Designing a minibinder against a chromate resistance protein

Target, chromate resistance protein from an Acidobacteriota bacterium (possibly one domain): MKKQYLNRSWVTRPRPGIDRVSSAWLIRRFIDPNAKFVFSDDPKRHPDAIPFDMFQAGGFGHRGEDCTFENLRKEFAIRDPKVATLAEIIHDADLADEKFGQGEGLGLDRVLIGWAQQGISDEELLRRGMELIDGLYHSSM

Starting binder: MEAVVEELVKRVKAASKEKKLTLGELYDLILKEVPKYIEENPELFEGEDIFLVADILRKRVNHEIWLAYEAQGLKRPQ

Backbone model:
């Protein structure tokens, strides 16, 4: 993988839902194993961090009909077939457009929303969410 | 929250009537309209986590836009 994406900080919006926790999992597993994640509503506060799923043009994010997870998978040419299956699940949960007919991500996203409403911190949401995604990844036969 | 979703759907449809937009362009419009609506109507969201509200609304509005698109018999753009 390109050296410019190694040992980096990556910034995204507070209250990460399914697309952002799965994107962070993808980043750490396939792109930047030492990734550090920061949460901010203003990427200018973190000028050395790579933005993902921010509302600005920089970094990575939703592109056309693709969610951030799909954008990252394509940009880094991640060809793992289990990741391809995850991309369908995350897409349908995040965009709610039934493009792939995969329903299991909706429930996971609701759990993340519920934890955020309980006041669980962004860092803990990410930790728990990445564990859910890792489990989902390994559930592929 | 259903009344907010219905109003946002109306705004997105109205903003798109002058041009034929792809589903991706409609989503970009949703991303602009949701935070704008929250800012214009702060009393409706008092006590709410606005980051969560925005994320919930964009998903629900996008779903309704997709349902309207499919109801017209249109196929998903390539």
């Amino acid at each position: 993988m390109k050296k410019q994406y190694l040992n980096r900080s990556w910034v995204t919006r507070p209250r990460p839902g399914i697309d952002r926790v799965s994107s962070a999992w993808l980043i750490r597993r396939f792109i930047d194993p030492n990734a550090k994640f920061v949460f901010s509503d203003d990427p200018k506060r973190h000028p050395d961090a790579i933005p993902f799923d921010m509302f600005q043009a920089g970094g990575f994010g939703h592109r056309g009909e693709d969610c951030t997870f799909e954008n990252l998978r394509k940009e880094f040419a991640i060809r793992d077939p289990k990741v391809a299956t995850l991309a369908e699940i995350i897409h349908d949960a995040d965009l709610a457009d039934e493009k792939f007919g995969q329903g299991e991500g909706l429930g996971l996203d609701r759990v993340l929303i519920g934890w955020a409403q309980q006041g669980i911190s962004d860092e803990e949401l990410l930790r728990r969410g990445m564990e859910l995604i890792d489990g989902l990844y390994h559930s592929s036969m | 929250m259903e009344a907010v979703v219905e109003e946002l759907v109306k705004r997105v449809k109205a903003a798109s009537k002058e041009k034929k937009l792809t589903l991706g362009e409609l989503y970009d419009l949703i991303l602009k309209e949701v935070p704008k609506y929250i800012e214009e109507n702060p009393e409706l969201f008092e006590g709410e986590d606005i980051f969560l509200v925005a994320d919930i609304l964009r998903k629900r509005v996008n779903h309704e836009i997709w349902l309207a698109y499919e109801a017209q018999g249109l196929k998903r753009p390539q």

All structures and binding effects here are computer predictions, not measurements.

1. Problem: What do the binder replacements L23K and L31I in helix 2 and F51E in helix 3 do? Solution: Together they are predicted to be tolerated, and the starting design remains the running best. K23 gains a salt bridge to target D97, while binder R76 loses its bridges to target E65 and D97. I31 still meets target F55, but E51 keeps only target R15, giving up P14 and D41. Gains and losses may cancel.

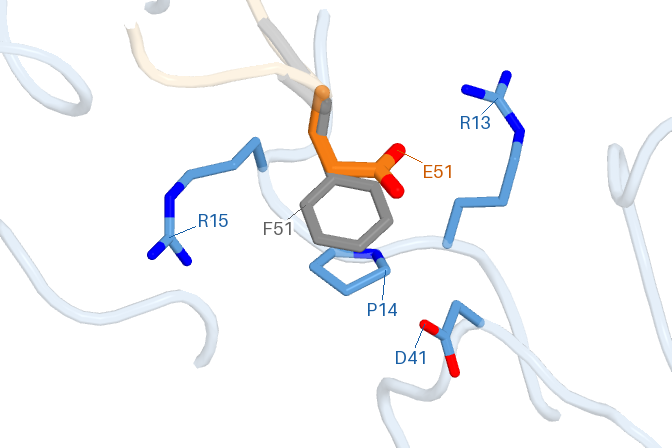
F51E beside target R13, P14, R15 and D41, with the old side chain gray, the new one orange and target residues blue. Dashes in these pictures mark polar contacts in a single prediction; only those that persist from model to model count as bonds in the text.

2. Problem: How does a mutant with K59A and W66M in helix 3 and P77V in the tail fare? Solution: It is predicted to impair binding severely and is dropped. No reliable arrangement emerges, leaving only the old contacts as clues. Alanine cannot replace K59's salt bridge to target D109, and methionine lacks the ring that W66 lays against target D97 and E98.

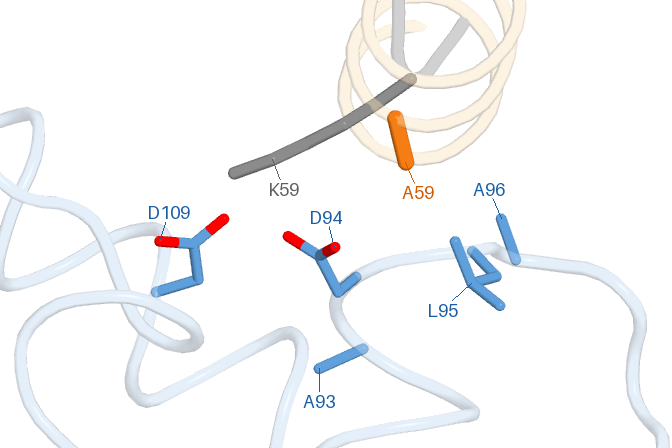
K59A near target A93, D94, L95, A96 and D109.

3. Problem: What follows from F51Y, R58S and K59Y, all in helix 3? Solution: A large predicted loss rules this mutant out. Its placement is uncertain, but it removes the positive charges that pair with target D94 and D109, a plausible cost on an acidic surface.

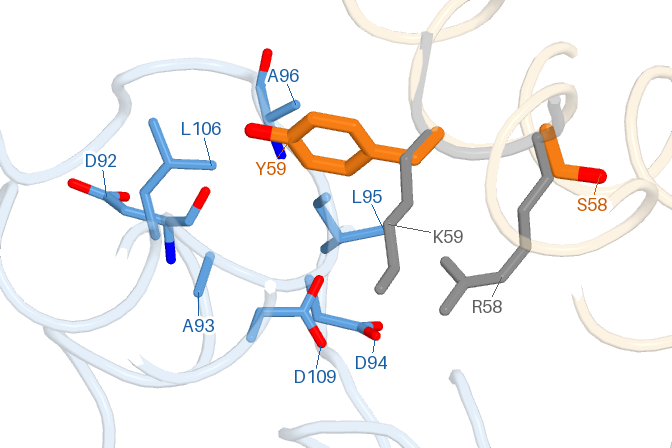
K59Y and R58S, overlaid on the earlier pose, with target D92 to A96, L106 and D109.

4. Problem: What about L52M with K59Q in the same helix? Solution: The pair is predicted to destabilize the complex greatly and is discarded. No dependable model results. Glutamine can hydrogen-bond but has no charge to offer target D109; methionine might also disturb the fit of L52 against target R15, A116 and Q117.

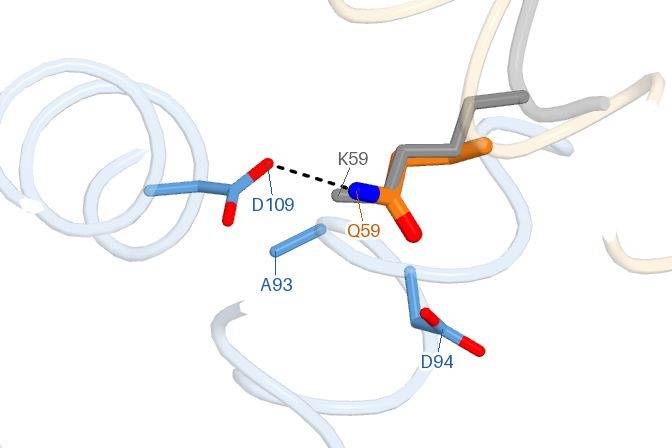
K59Q beside target A93, D94 and D109.

5. Problem: How do K59N and the tail replacement P77N affect the design? Solution: They are predicted to be highly damaging, so the starting design stays. The binder again finds no trustworthy position. Since P77 only grazes target E65, the likelier cause is exchanging a long, charged lysine for a short, neutral asparagine.

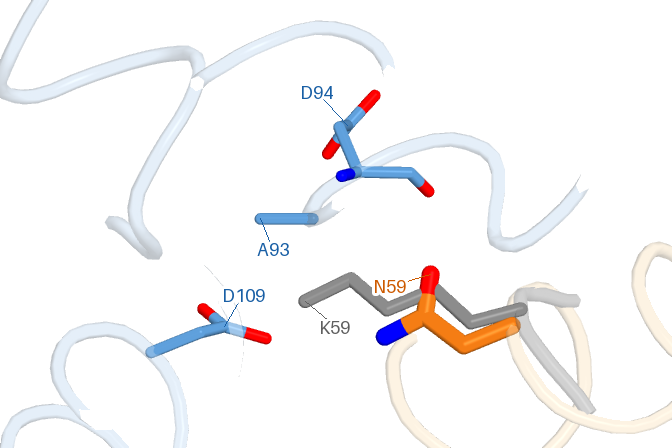
K59N, overlaid on the earlier pose, near target A93, D94 and D109.

6. Problem: What happens with D49Y in the loop before helix 3, plus D55K and R58H within that helix? Solution: A large loss is predicted, and none is kept. The binding geometry is unresolved, but all three original residues form salt bridges: D49 with target R15, D55 with target R13 and R20, and R58 with target D94. K55 would also bring positive charge toward arginines.

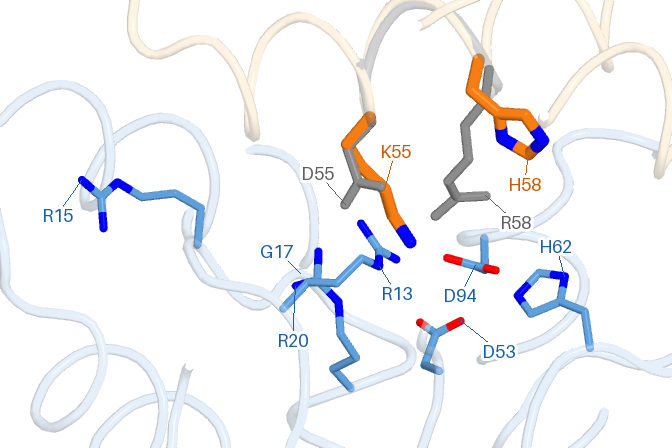
D55K and R58H, overlaid on the earlier pose, with target R13, R15, R20, D53 and D94.

7. Problem: What is the effect of Y27S in helix 2 with A54V and W66Y in helix 3? Solution: The combination is predicted to improve binding and becomes the running best. V54 reaches target F55, which alanine does not steadily touch, and binder P35 joins it. Y66 stays against target D97 and E98, trading a hydrogen bond to the D97 backbone for one to E98. These contacts may outweigh the loss of Y27's hold on target H62.

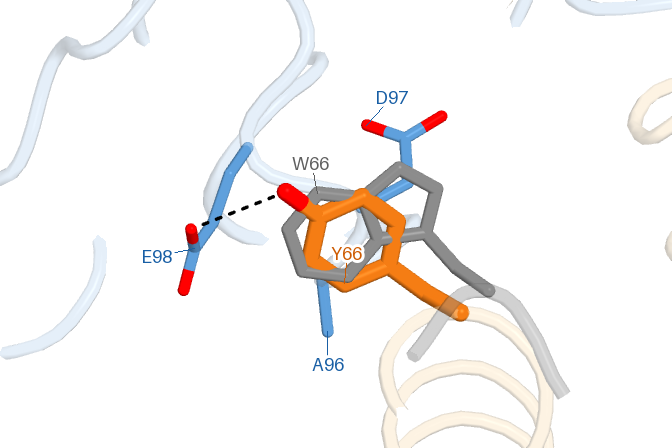
W66Y beside target A96, D97 and E98.

8. Problem: What do D28R in helix 2 and F51Y and L52V in helix 3 contribute? Solution: The predicted effect is neutral, leaving the running best unchanged. R28 hydrogen-bonds to the backbone of target G64, and Y51 to target D41. Possibly offsetting this, the shorter V52 no longer reaches target A116, and binder R76 loses its salt bridge to target E65.

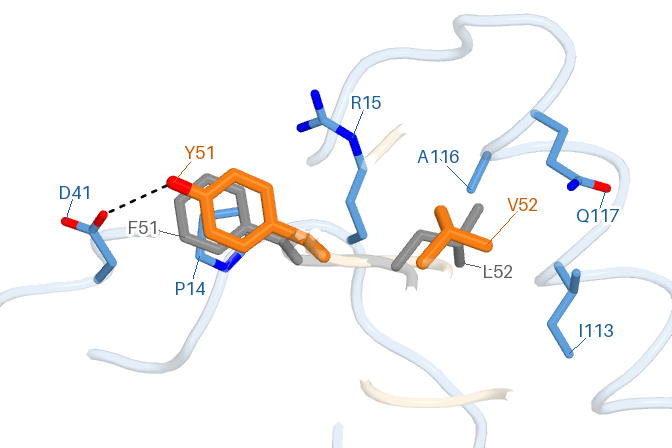
F51Y and L52V with target P14, R15, D41, I113, A116 and Q117.

9. Problem: How does the running best respond to D55Y and Y66H in helix 3? Solution: These are predicted to impair binding sharply and are set aside. H66 retains the tyrosine's contacts. Y55 hydrogen-bonds to target D109 and the I18 backbone, but forfeits the salt bridges to target R13 and R20. Those charge pairs seem to matter more than the new contacts.

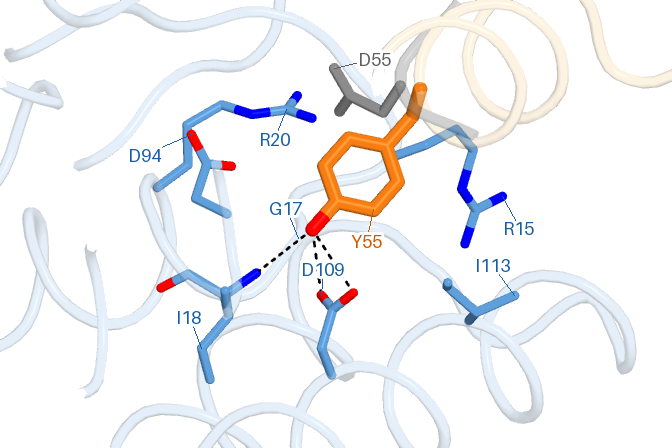
D55Y among target R15, G17, I18, R20, D94, D109 and I113.

10. Problem: What comes of L23R and the reversion S27Y in helix 2? Solution: A predicted gain makes this mutant the running best. Y27 recovers its hydrogen bond to target H62 and its contact with target L95, which serine hardly reaches. R23 forms a salt bridge to target D97, suiting this acidic loop. Either replacement, or both, could be responsible.

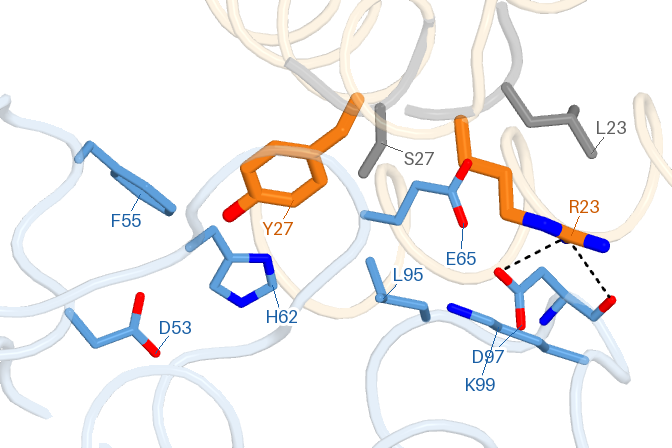
S27Y and L23R with target D53, F55, H62, E65, L95, D97 and K99.

11. Problem: What does L31Y in helix 2 do alone? Solution: It is predicted to stabilize the complex and joins the running best. Leucine touches only target F55; tyrosine also meets target H62 and hydrogen-bonds to target D53. A ring tipped with a hydroxyl appears to suit this mix of aromatic and acidic neighbors. Binder Y27 shifts from target H62 toward G64, E65 and D97.

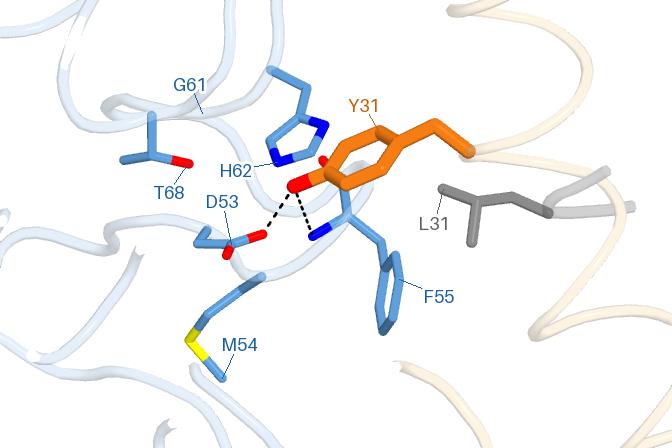
L31Y among target D53, M54, F55, G61, H62 and T68.

12. Problem: How do the charge-preserving replacements D49E in the loop, R58K in helix 3 and R76K in the tail fare? Solution: They are predicted to be very damaging and are not retained. E49 loses the salt bridge to target R15. K58 still pairs with target D94 but no longer hydrogen-bonds to its backbone, and K76 makes no lasting contact. Side-chain length and shape apparently matter alongside charge.

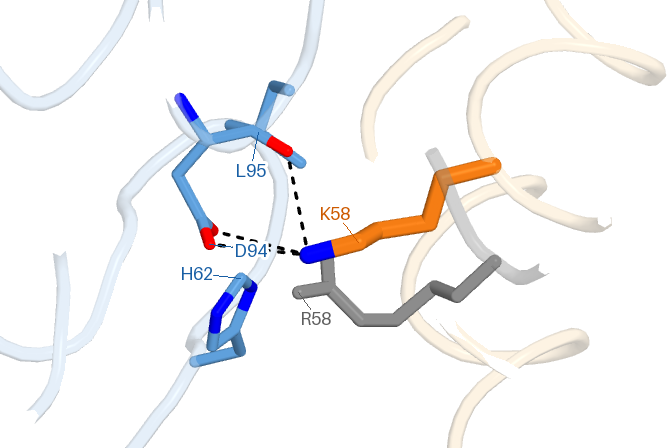
R58K beside target H62, D94 and L95.

13. Problem: What does F51Y in helix 3 do by itself? Solution: It is predicted to be tolerated, without displacing the running best. The ring keeps its contacts with target P14, R15 and D41, and the hydroxyl adds a hydrogen bond to D41. That bond may merely replace one with water.

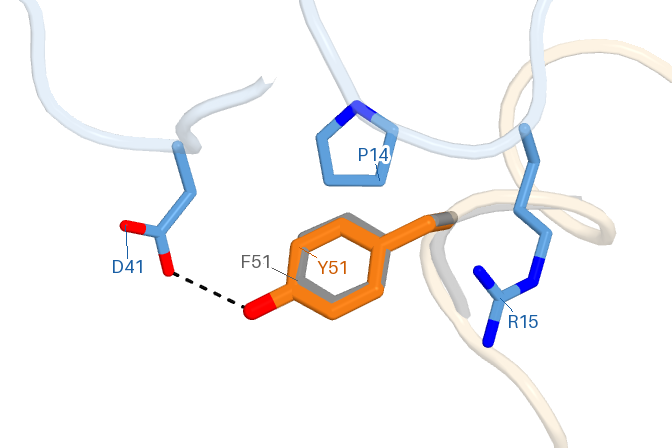
F51Y beside target P14, R15 and D41.

14. Problem: What follows from the reversion R23L in helix 2 and E48M in the loop before helix 3? Solution: The pair is predicted to be advantageous and gives a new running best. Position 23 touches target E65 either way, and position 48 has no stable target contact. Binder R76, however, regains salt bridges to target E65 and D97, perhaps because a competing positive charge is gone. The contacts reveal no role for M48.

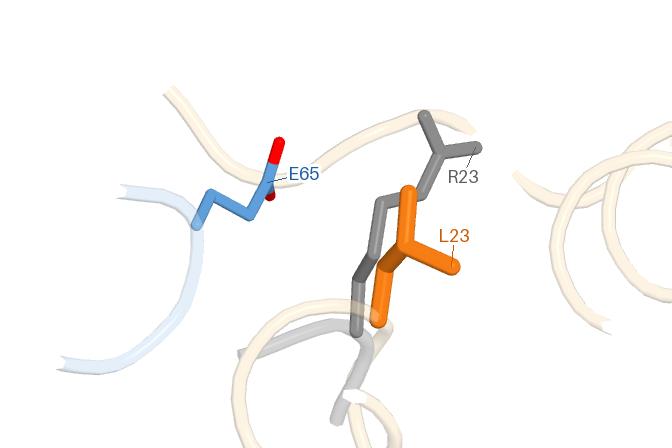
R23L beside target E65.

15. Problem: What is the effect of P35R in helix 2 with N62T in helix 3? Solution: The mutant brings a large predicted loss and is discarded. R35 abandons the proline's contact with target F55. T62 touches target A96 but lacks the asparagine's hydrogen bond to the target L95 backbone. Binder Y31 also loses its bond to target D53, suggesting that the disturbance spreads.

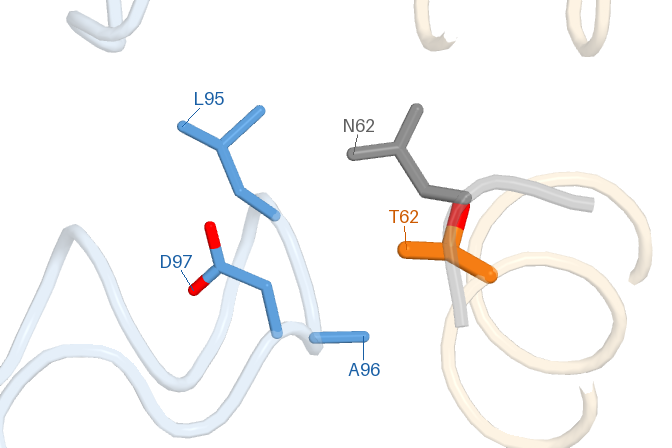
N62T near target L95, A96 and D97.

16. Problem: How do F51M and L52H in helix 3 change the design? Solution: They are predicted to destabilize the complex severely and are not kept. The binder sits differently, with both residues only brushing target R110, and H52 also L106. Their former contacts around target R15 vanish, suggesting that the original hydrophobic pair helps position the helix.

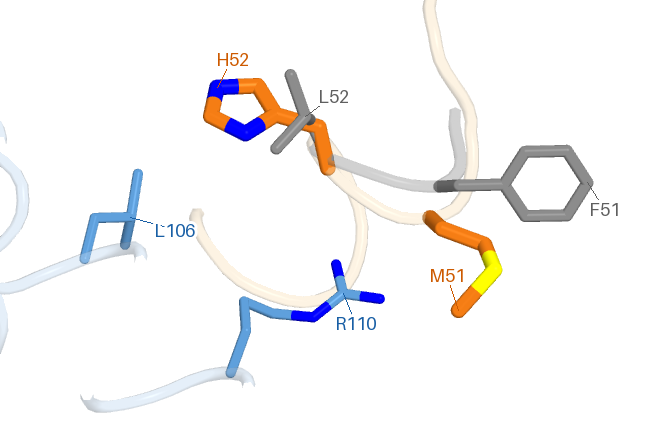
L52H and F51M, with the two binders superimposed, near target L106 and R110.

The best design overall is mutant 14, a large predicted gain over the start. It carries L31Y, E48M, A54V and W66Y, with L23 and Y27 restored.

Final binder: MEAVVEELVKRVKAASKEKKLTLGELYDLIYKEVPKYIEENPELFEGMDIFLVVDILRKRVNHEIYLAYEAQGLKRPQ

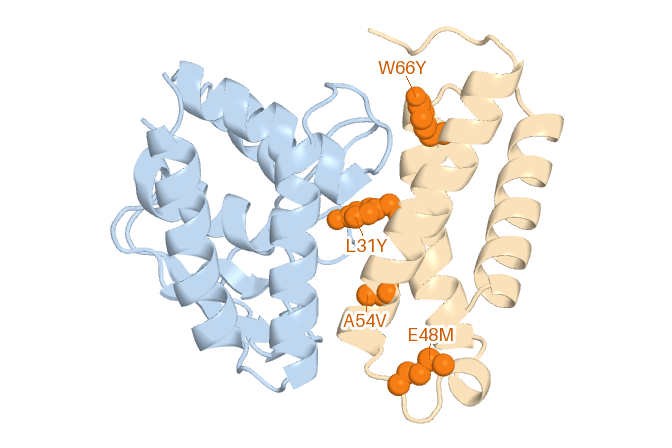
The final complex, with the target pale blue, the binder pale orange and side chains that differ from the start as orange spheres.

Against this target, the predictions favor matched charges: binder D49 facing target R15, D55 facing R13 and R20, R58 facing D94, K59 facing D109, and R76 facing E65 and D97. Every mutant altering position 55, 58 or 59 shows a large predicted loss, although each also carries other replacements.

Around target F55, the predictions favor tyrosine at binder position 31, which also reaches target D53 and H62 and is the only gain traced to a single replacement. Nonpolar P35 and V54 complete that patch. Binder Y27, N62, H63 and Y66 line target L95 to D97 with rings and hydrogen bonds. Near target R15, binder position 51 accepts phenylalanine or tyrosine, and position 52 leucine or, in one combination, valine.

The predictions argue against removing or reshaping the central charge pairs, and against the combinations P35R with N62T and F51M with L52H. They also suggest caution with a positive charge at binder position 23, where it may compete with R76. An added hydrogen bond does not by itself ensure a predicted gain.